The target was aspartate 1-decarboxylase, with the sequence: MNISLLRTKIHRATVTGADLNYEGSVSICPDLIKASGLLMNERVDIYNCNNGARFSTYVIKGKKGEICLNGAAARHVQKGDLVIICSYCGLSMDEAKKHEPTVVFVNAKNKVTEKRKEDRKNNK

The starting binder was a nanobody, numbered sequentially along its chain: QVKLEESGGGSVQAGGSLRLSCAASGHISRIYDMGWFRQVPGKEREGVARIVIVDSTAWYADSVRDRFTISQDNAKNTVYLQMNSLKLEDTAIYYCTLGLLILAISPGESEVWGQGTQVTVSS

The predicted pose of the binder on its target:
Amino acid sequence: MNISLLRTKIHRATVTGADLNYEGSVSICPDLIKASGLLMNERVDIYNCNNGARFSTYVIKGKKGEICLNGAAARHVQKGDLVIICSYCGLSMDEAKKHEPTVVFVNAKNKVTEKRKEDRKNNK
Amino acid sequence: QVKLEESGGGSVQAGGSLRLSCAASGHISRIYDMGWFRQVPGKEREGVARIVIVDSTAWYADSVRDRFTISQDNAKNTVYLQMNSLKLEDTAIYYCTLGLLILAISPGESEVWGQGTQVTVSS
């Protein structure tokens, strides 16, 4: 039996653009892709902290500092909105017991300020 | 719980300046960022400025860049928005907002909003 756990999270990154005239995706700064461990074309769920929208799209490589929502996803954001970008993984119960999601914190320029593995303490 | 106390605002002639203040109280060690949105009646809210508390980096909307400055006073858990060279189009209700640090196994909403402060710019 597999359950879904948080794999990685980018916390409160700043939306730098919204482009209705491009295929549906999210363009993400390469440094954030590296820090989060997100993969090209990986499905992500995005929570807009400013308007409460929740939607899914997939990752593409953006420019430095960029978080741009493309296509239909662009309708859910405005430039300057804060988003939480999450990816989930399916794990067996044994894998889940050992799992630690990655959390990436950023500043207002979408530069990494802290990266941690969110441990569940001592799993008690 | 975190609460916001807003001050500043009012009426000013075009080209003038105002300073908004927003003080946070409560569980303040969990504040991630603070900033302002503004709303003109009949239009959607738009972001104005935001500061990330840990390193004071700031974001500004293109329409206010180089005229507005956001800053923080860590000792008072207060952020300030200095608004210079005000224009008629800056007339709006300005809402202080903050985001809380969420320990992050699940996504959650942690946005807190102030009651809003009227800014009116006249010719």

No binding was measured, and all the structures and effects described here were predicted.

## Design 1

The first design changed V to T at position 52 in CDR2 and, in CDR3, A to W at position 104, I to F at position 105 and E to K at position 109. V52 had rested against target N107 and A108, while the others made little contact. Adding these mutations was predicted to weaken binding greatly. No reliable pose emerged, and no single mutation could be blamed. The starting nanobody remained the reference for comparison.

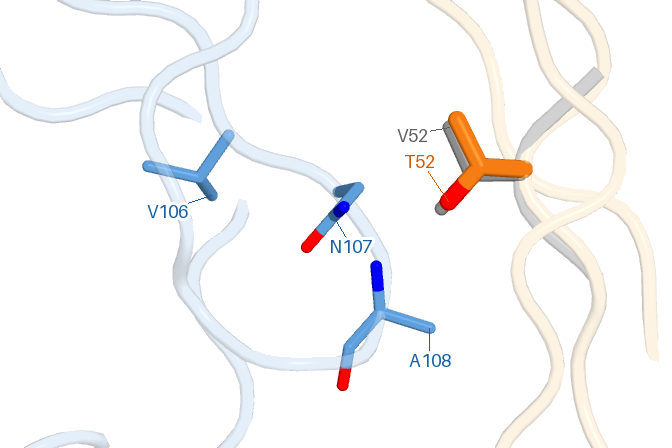
V to T at position 52, overlaid on the reference pose near target N107 and A108, with the old side chain gray, the new one orange and target residues blue. These views use one predicted model apiece and draw its polar contacts as dashes; the text counts only contacts that most of the models share.

## Design 2

This design combined R to K at position 50, V to Q at position 54, G to I at position 108 and E to D at position 109. In CDR2, R50 had lain against target L82 and V54 against target T113; the other two had no stable contacts. The variant seemed, in the model, to bind far less strongly than the reference. Its placement was uncertain, perhaps because lysine lacks arginine's flat guanidinium group or glutamine suited V54's site poorly.

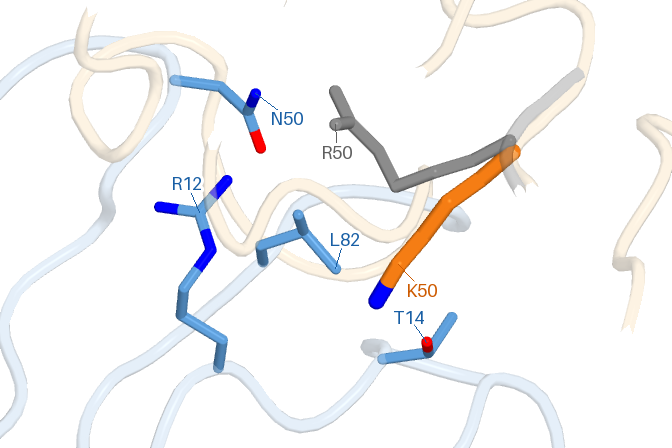
R to K at position 50, overlaid on the reference pose near target R12, T14 and L82.

## Design 3

Two CDR2 mutations were paired: V to Q at position 52 and A to G at position 58. V52 had contacted target N107 and A108, and A58 had grazed target A108 and K109. The pair appeared highly detrimental to predicted binding, leaving no trustworthy pose. A longer polar side chain may have fitted poorly there, or glycine may have loosened the backbone.

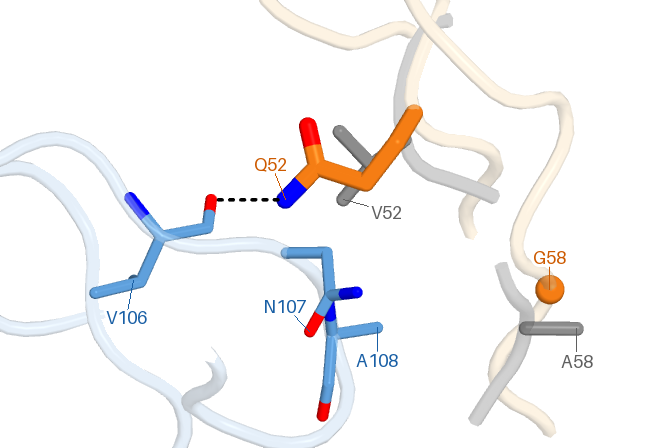
V to Q at position 52 and A to G at position 58, near target V106, N107 and A108.

## Design 4

Next came A to Y at position 58, at the fringe of the interface, and G to V at position 108, which had no lasting contact. With these made, the binder was expected to bind worse. Neither new side chain engaged the target. Binder A104, I105 and P107 gained contacts with target K9, L6 and Y47, respectively, so the contacts did not explain the loss.

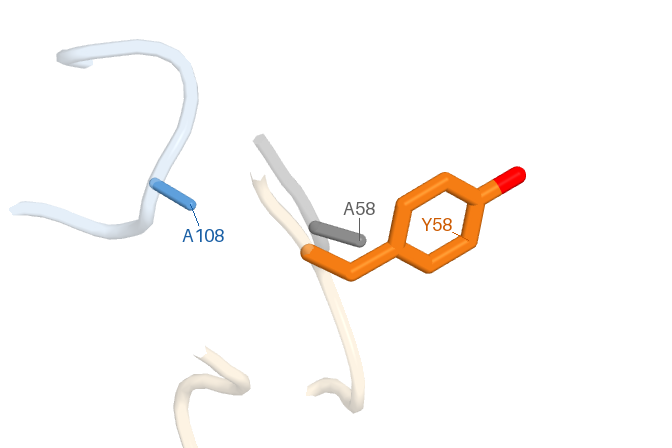
A to Y at position 58, near target A108.

## Design 5

The mutations were D to N at position 55 and P to L at position 107. D55 had packed against and hydrogen-bonded to target N107, while P107 had brushed target R54. Adding them was predicted to make binding much weaker. The complex could not be modelled reliably. Aspartate may have been the better hydrogen-bond acceptor, though a change in CDR3 shape was also possible.

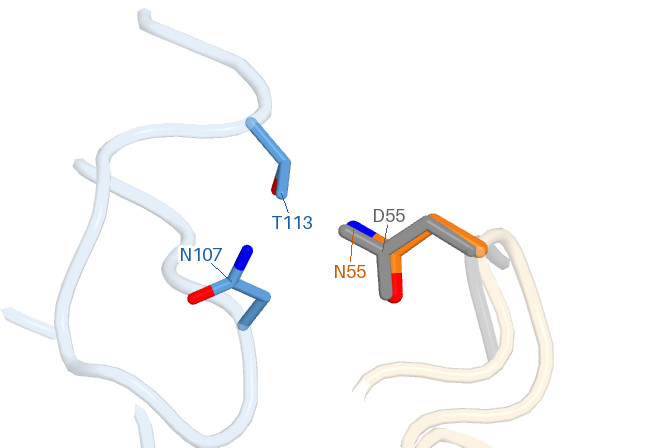
D to N at position 55, overlaid on the reference pose near target N107 and T113.

## Design 6

Within CDR3, P to M at position 107 accompanied E to N at position 111, where glutamate had formed a salt bridge with target R12. This variant seemed, by prediction, to bind more strongly and became the reference. N111 hydrogen-bonded to target R12 and N50, binder L103 settled against target E118, and M107 made no stable contact. An amide serving two partners may have outweighed the lost salt bridge, although removing proline could also have helped.

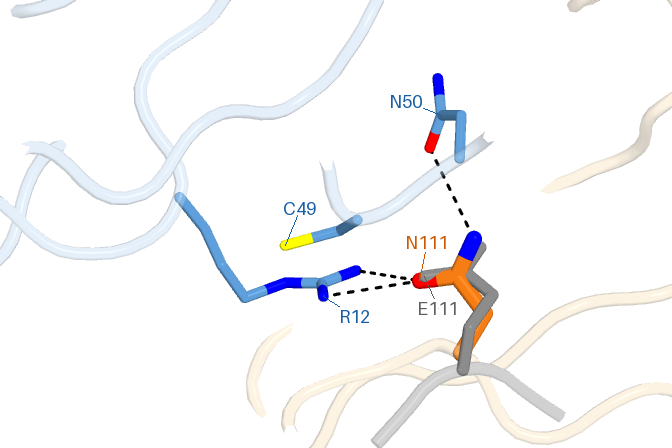
E to N at position 111, near target R12, C49 and N50.

## Design 7

This design introduced L to A at position 103 and E to K at position 109, whose original side chains had lain against target E118 and I84, respectively. The mutations appeared inconsequential for predicted binding and were not kept. A103 only skimmed target K9 and E118, and binder K109 had no persistent partner, suggesting that both original contacts were dispensable.

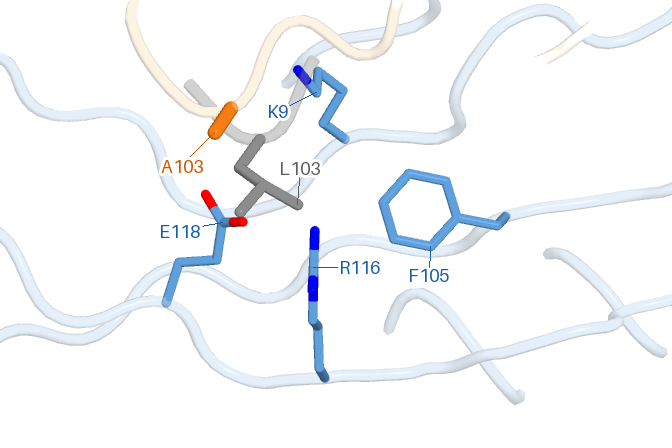
L to A at position 103, near target K9 and E118.

## Design 8

Here T to R at position 57 joined A to W at position 104. T57 had nestled against target N107 and A108, hydrogen-bonding to the latter's backbone, and the backbone of A104 had bonded to target E118. With both made, the binder was expected to bind far worse. No dependable pose was found. Arginine was plausibly too long to replace threonine's close hydrogen bond, but the bulky tryptophan could also have contributed.

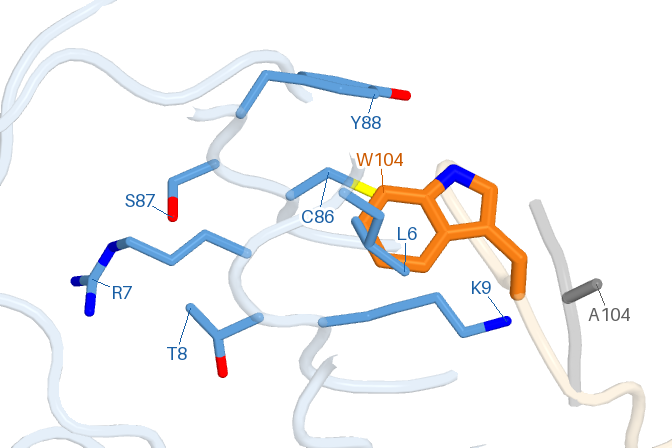
A to W at position 104, overlaid on the reference pose near target L6 to K9 and C86 to Y88.

## Design 9

This design carried R to S at position 30 and Y to H at position 32 in CDR1, with T to F at position 57 and L to G at position 103. R30 had no stable partner, whereas Y32 had packed against target H11, R12 and F105 and bonded to the backbones of target H11 and V106. T57 and L103 had contacted target A108 and E118, respectively.

Adding the set was predicted to weaken binding. H32 lost the F105 contact and the H11 bond, F57 lost the A108 bond, and S30 and G103 made no lasting contact. These losses probably outweighed a new backbone bond between binder N111 and target C49.

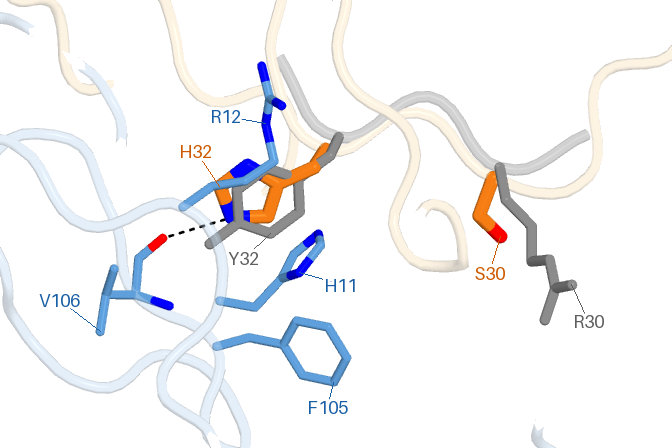
Y to H at position 32 and R to S at position 30, near target H11, R12, F105 and V106.

## Design 10

L to G at position 103, beside target E118, was paired with N to L at position 111, where asparagine had bonded to target R12 and N50. The variant seemed to bind far less strongly in the prediction and had no credible pose. Leucine's side chain cannot form those hydrogen bonds, a likely cost, though glycine's effect was not separated.

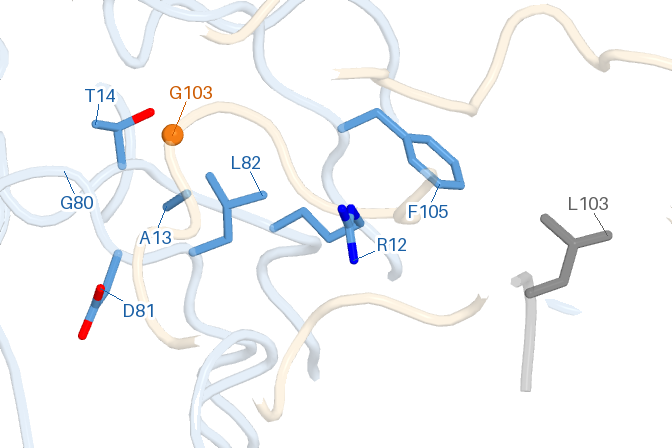
L to G at position 103, overlaid on the reference pose, with target R12, T14, L82 and F105 shown.

## Design 11

The mutations were Y to Q at position 32, T to V at position 57, L to R at position 100 and M to A at position 107. Y32 had lain against target H11, R12 and F105, T57 had bonded to target A108, and L100's backbone to target H11; M107 was free. The combination appeared severely detrimental to predicted binding. No pose was well supported, possibly because an aromatic ring and a hydroxyl were removed together.

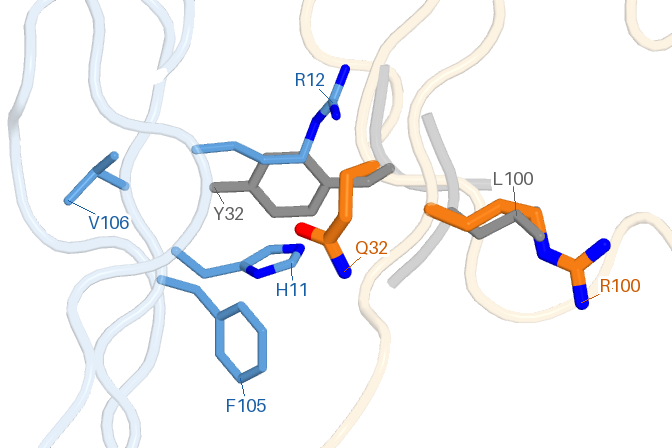
Y to Q at position 32 and L to R at position 100, overlaid on the reference pose near target H11, R12 and F105.

## Design 12

A to F at position 104 was combined with M to E at position 107. A104 had bonded through its backbone to target E118, and M107 had no regular partner. With these made, the binder was expected to bind about equally well, so the reference stood. F104 packed against target E118 and N122, while E107 hydrogen-bonded to target Y47 and formed a salt bridge with target R54. The cost of shedding water may have offset these contacts.

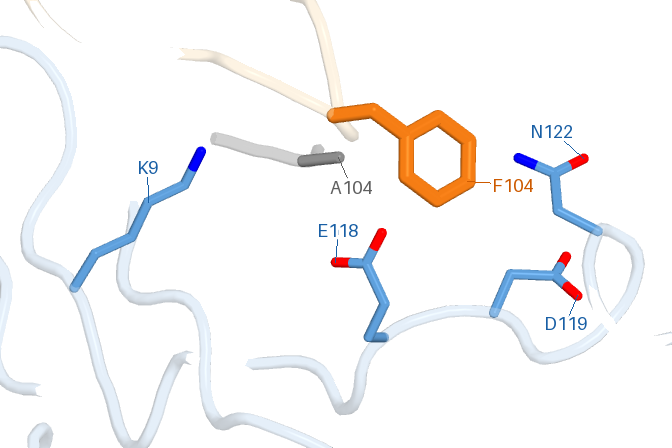
A to F at position 104, near target K9, E118 and N122.

## Design 13

This design changed L to P at position 101, which had rested on target F105, and G to L at position 108, which had no stable contact. Adding them was predicted to weaken binding sharply, and the pose became uncertain. Introducing proline and removing glycine both restrict the backbone, so CDR3 may have been unable to adopt its bound shape.

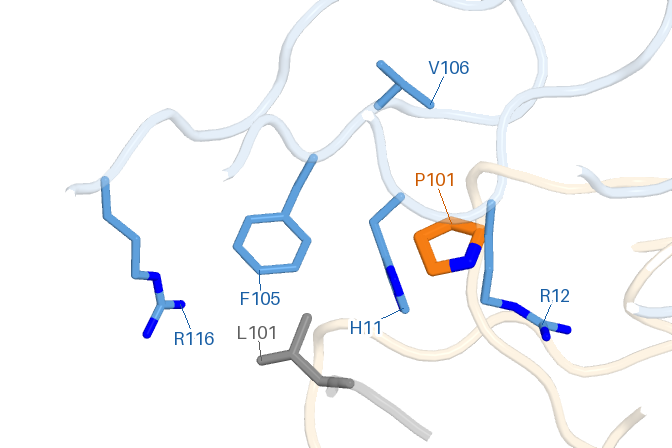
L to P at position 101, overlaid on the reference pose near target H11, F105 and R116.

## Design 14

The mutations were T to S at position 57, L to D at position 101, I to R at position 102 and S to Y at position 110. T57 had bonded to target A108, L101 had rested on target F105, I102's backbone had bonded to target K9, and S110 had grazed target C49.

The variant seemed, in the model, to bind more strongly and became the reference. Y110 packed against target Y47, C49 and I84, hydrogen-bonded to target R54 and bonded through its backbone to target R12. S57 and D101 preserved their predecessors' contacts, R102 made little contact, and binder L103 met target K9. Tyrosine's ring and hydroxyl, suited to this partly polar surface, offered the likeliest explanation, although that mutation was not isolated.

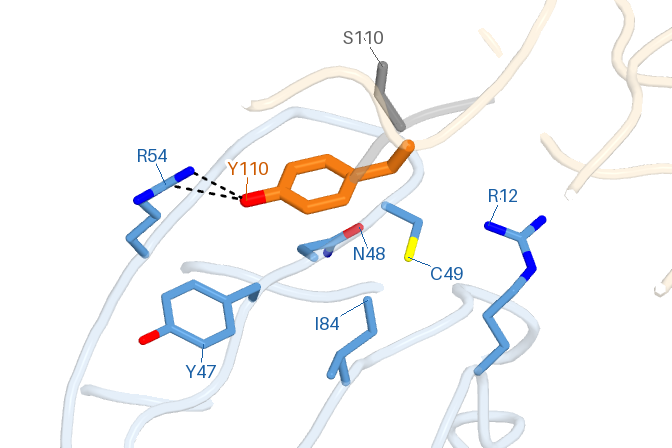
S to Y at position 110, near target R12, Y47, C49, R54 and I84.

## Design 15

D to Q at position 33 accompanied R to L at position 50. D33 had formed a salt bridge with target R12. R50, though near that same positive charge, had bonded to target T14 and the R12 backbone and lain against target L82. The pair appeared strongly detrimental to predicted binding. No reliable pose remained, plausibly because neither replacement could sustain this polar network.

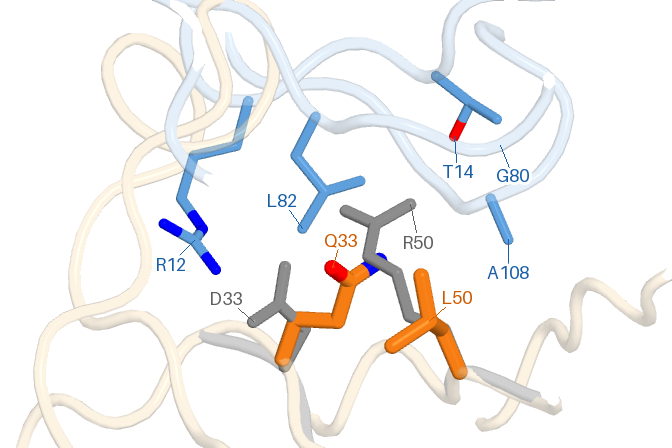
R to L at position 50 and D to Q at position 33, overlaid on the reference pose near target R12, T14 and L82.

## Design 16

Y to H at position 32, against target H11, R12 and F105, was paired with R to L at position 102, which had brushed target K9 and H11. With both made, the binder was expected to bind better, and it became the reference. H32 kept its packing on H11 and R12 and its bond to the target V106 backbone, L102 remained peripheral, and binder R50 gained a bond to the target G80 backbone. Since histidine had also featured in the weaker design 9, removing a positive charge near target K9 was a plausible, unproven cause.

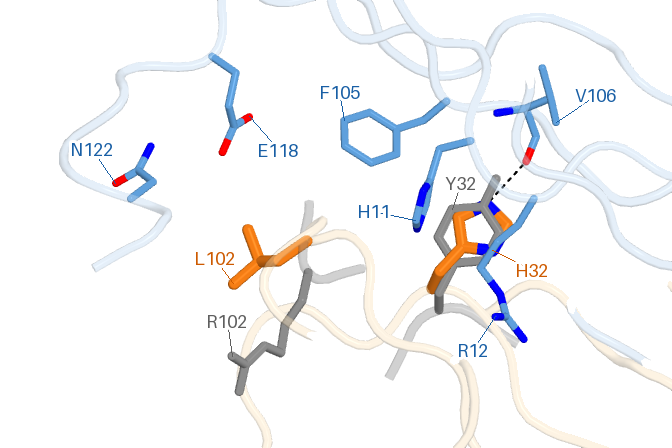
Y to H at position 32 and R to L at position 102, near target H11, R12, F105 and V106.

## Design 17

This design combined D to N at position 33, V to G at position 52, L to F at position 102 and Y to P at position 110. D33 had paired with target R12, V52 had contacted target N107 and A108, L102 was peripheral, and Y110 had covered target Y47, C49 and I84. Adding these mutations was predicted to make binding far weaker. No convincing pose survived, probably because a salt bridge and two packing side chains were lost together.

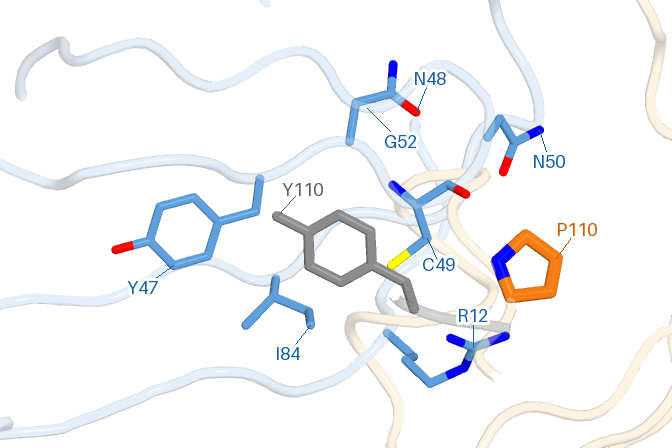
Y to P at position 110, overlaid on the reference pose near target R12, Y47, C49 and I84.

## The resulting interface

Design 16 was the best overall, with a confidently modelled interface and far stronger predicted binding than the starting nanobody. It carried H32, S57, D101, L102, M107, Y110 and N111: QVKLEESGGGSVQAGGSLRLSCAASGHISRIHDMGWFRQVPGKEREGVARIVIVDSSAWYADSVRDRFTISQDNAKNTVYLQMNSLKLEDTAIYYCTLGLDLLAISMGEYNVWGQGTQVTVSS

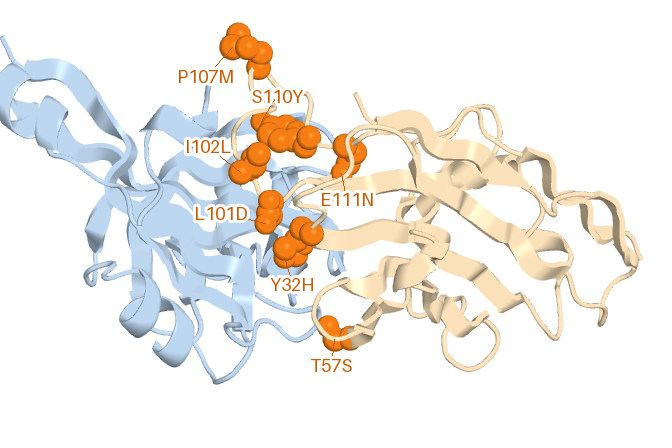
The final complex, with the target pale blue, the binder pale orange and side chains that differ from the start as orange spheres.

The predictions favored a binder that surrounded target R12, with an acid at position 33, a ring at position 32 and a hydrogen-bonding side chain at position 111. They also favored tyrosine at position 110 against target Y47, C49 and I84, and arginine at position 50 reaching target T14, G80 and L82. Around target N107 and A108, the preferred residues were a compact valine at position 52, aspartate at position 55 and a small hydroxyl-bearing side chain at position 57. Binder D101 rested on target F105 and, in the final model, formed a salt bridge with target R116.

The predictions disfavored designs that neutralized binder D33, replaced R50 or V52, removed the hydroxyl at position 57, exchanged G108 for a larger hydrophobic residue or placed proline at position 101 or 110. Because mutations were always combined, these preferences remained inferences. Extra contacts from binder positions 104 and 107 brought no predicted benefit on their own.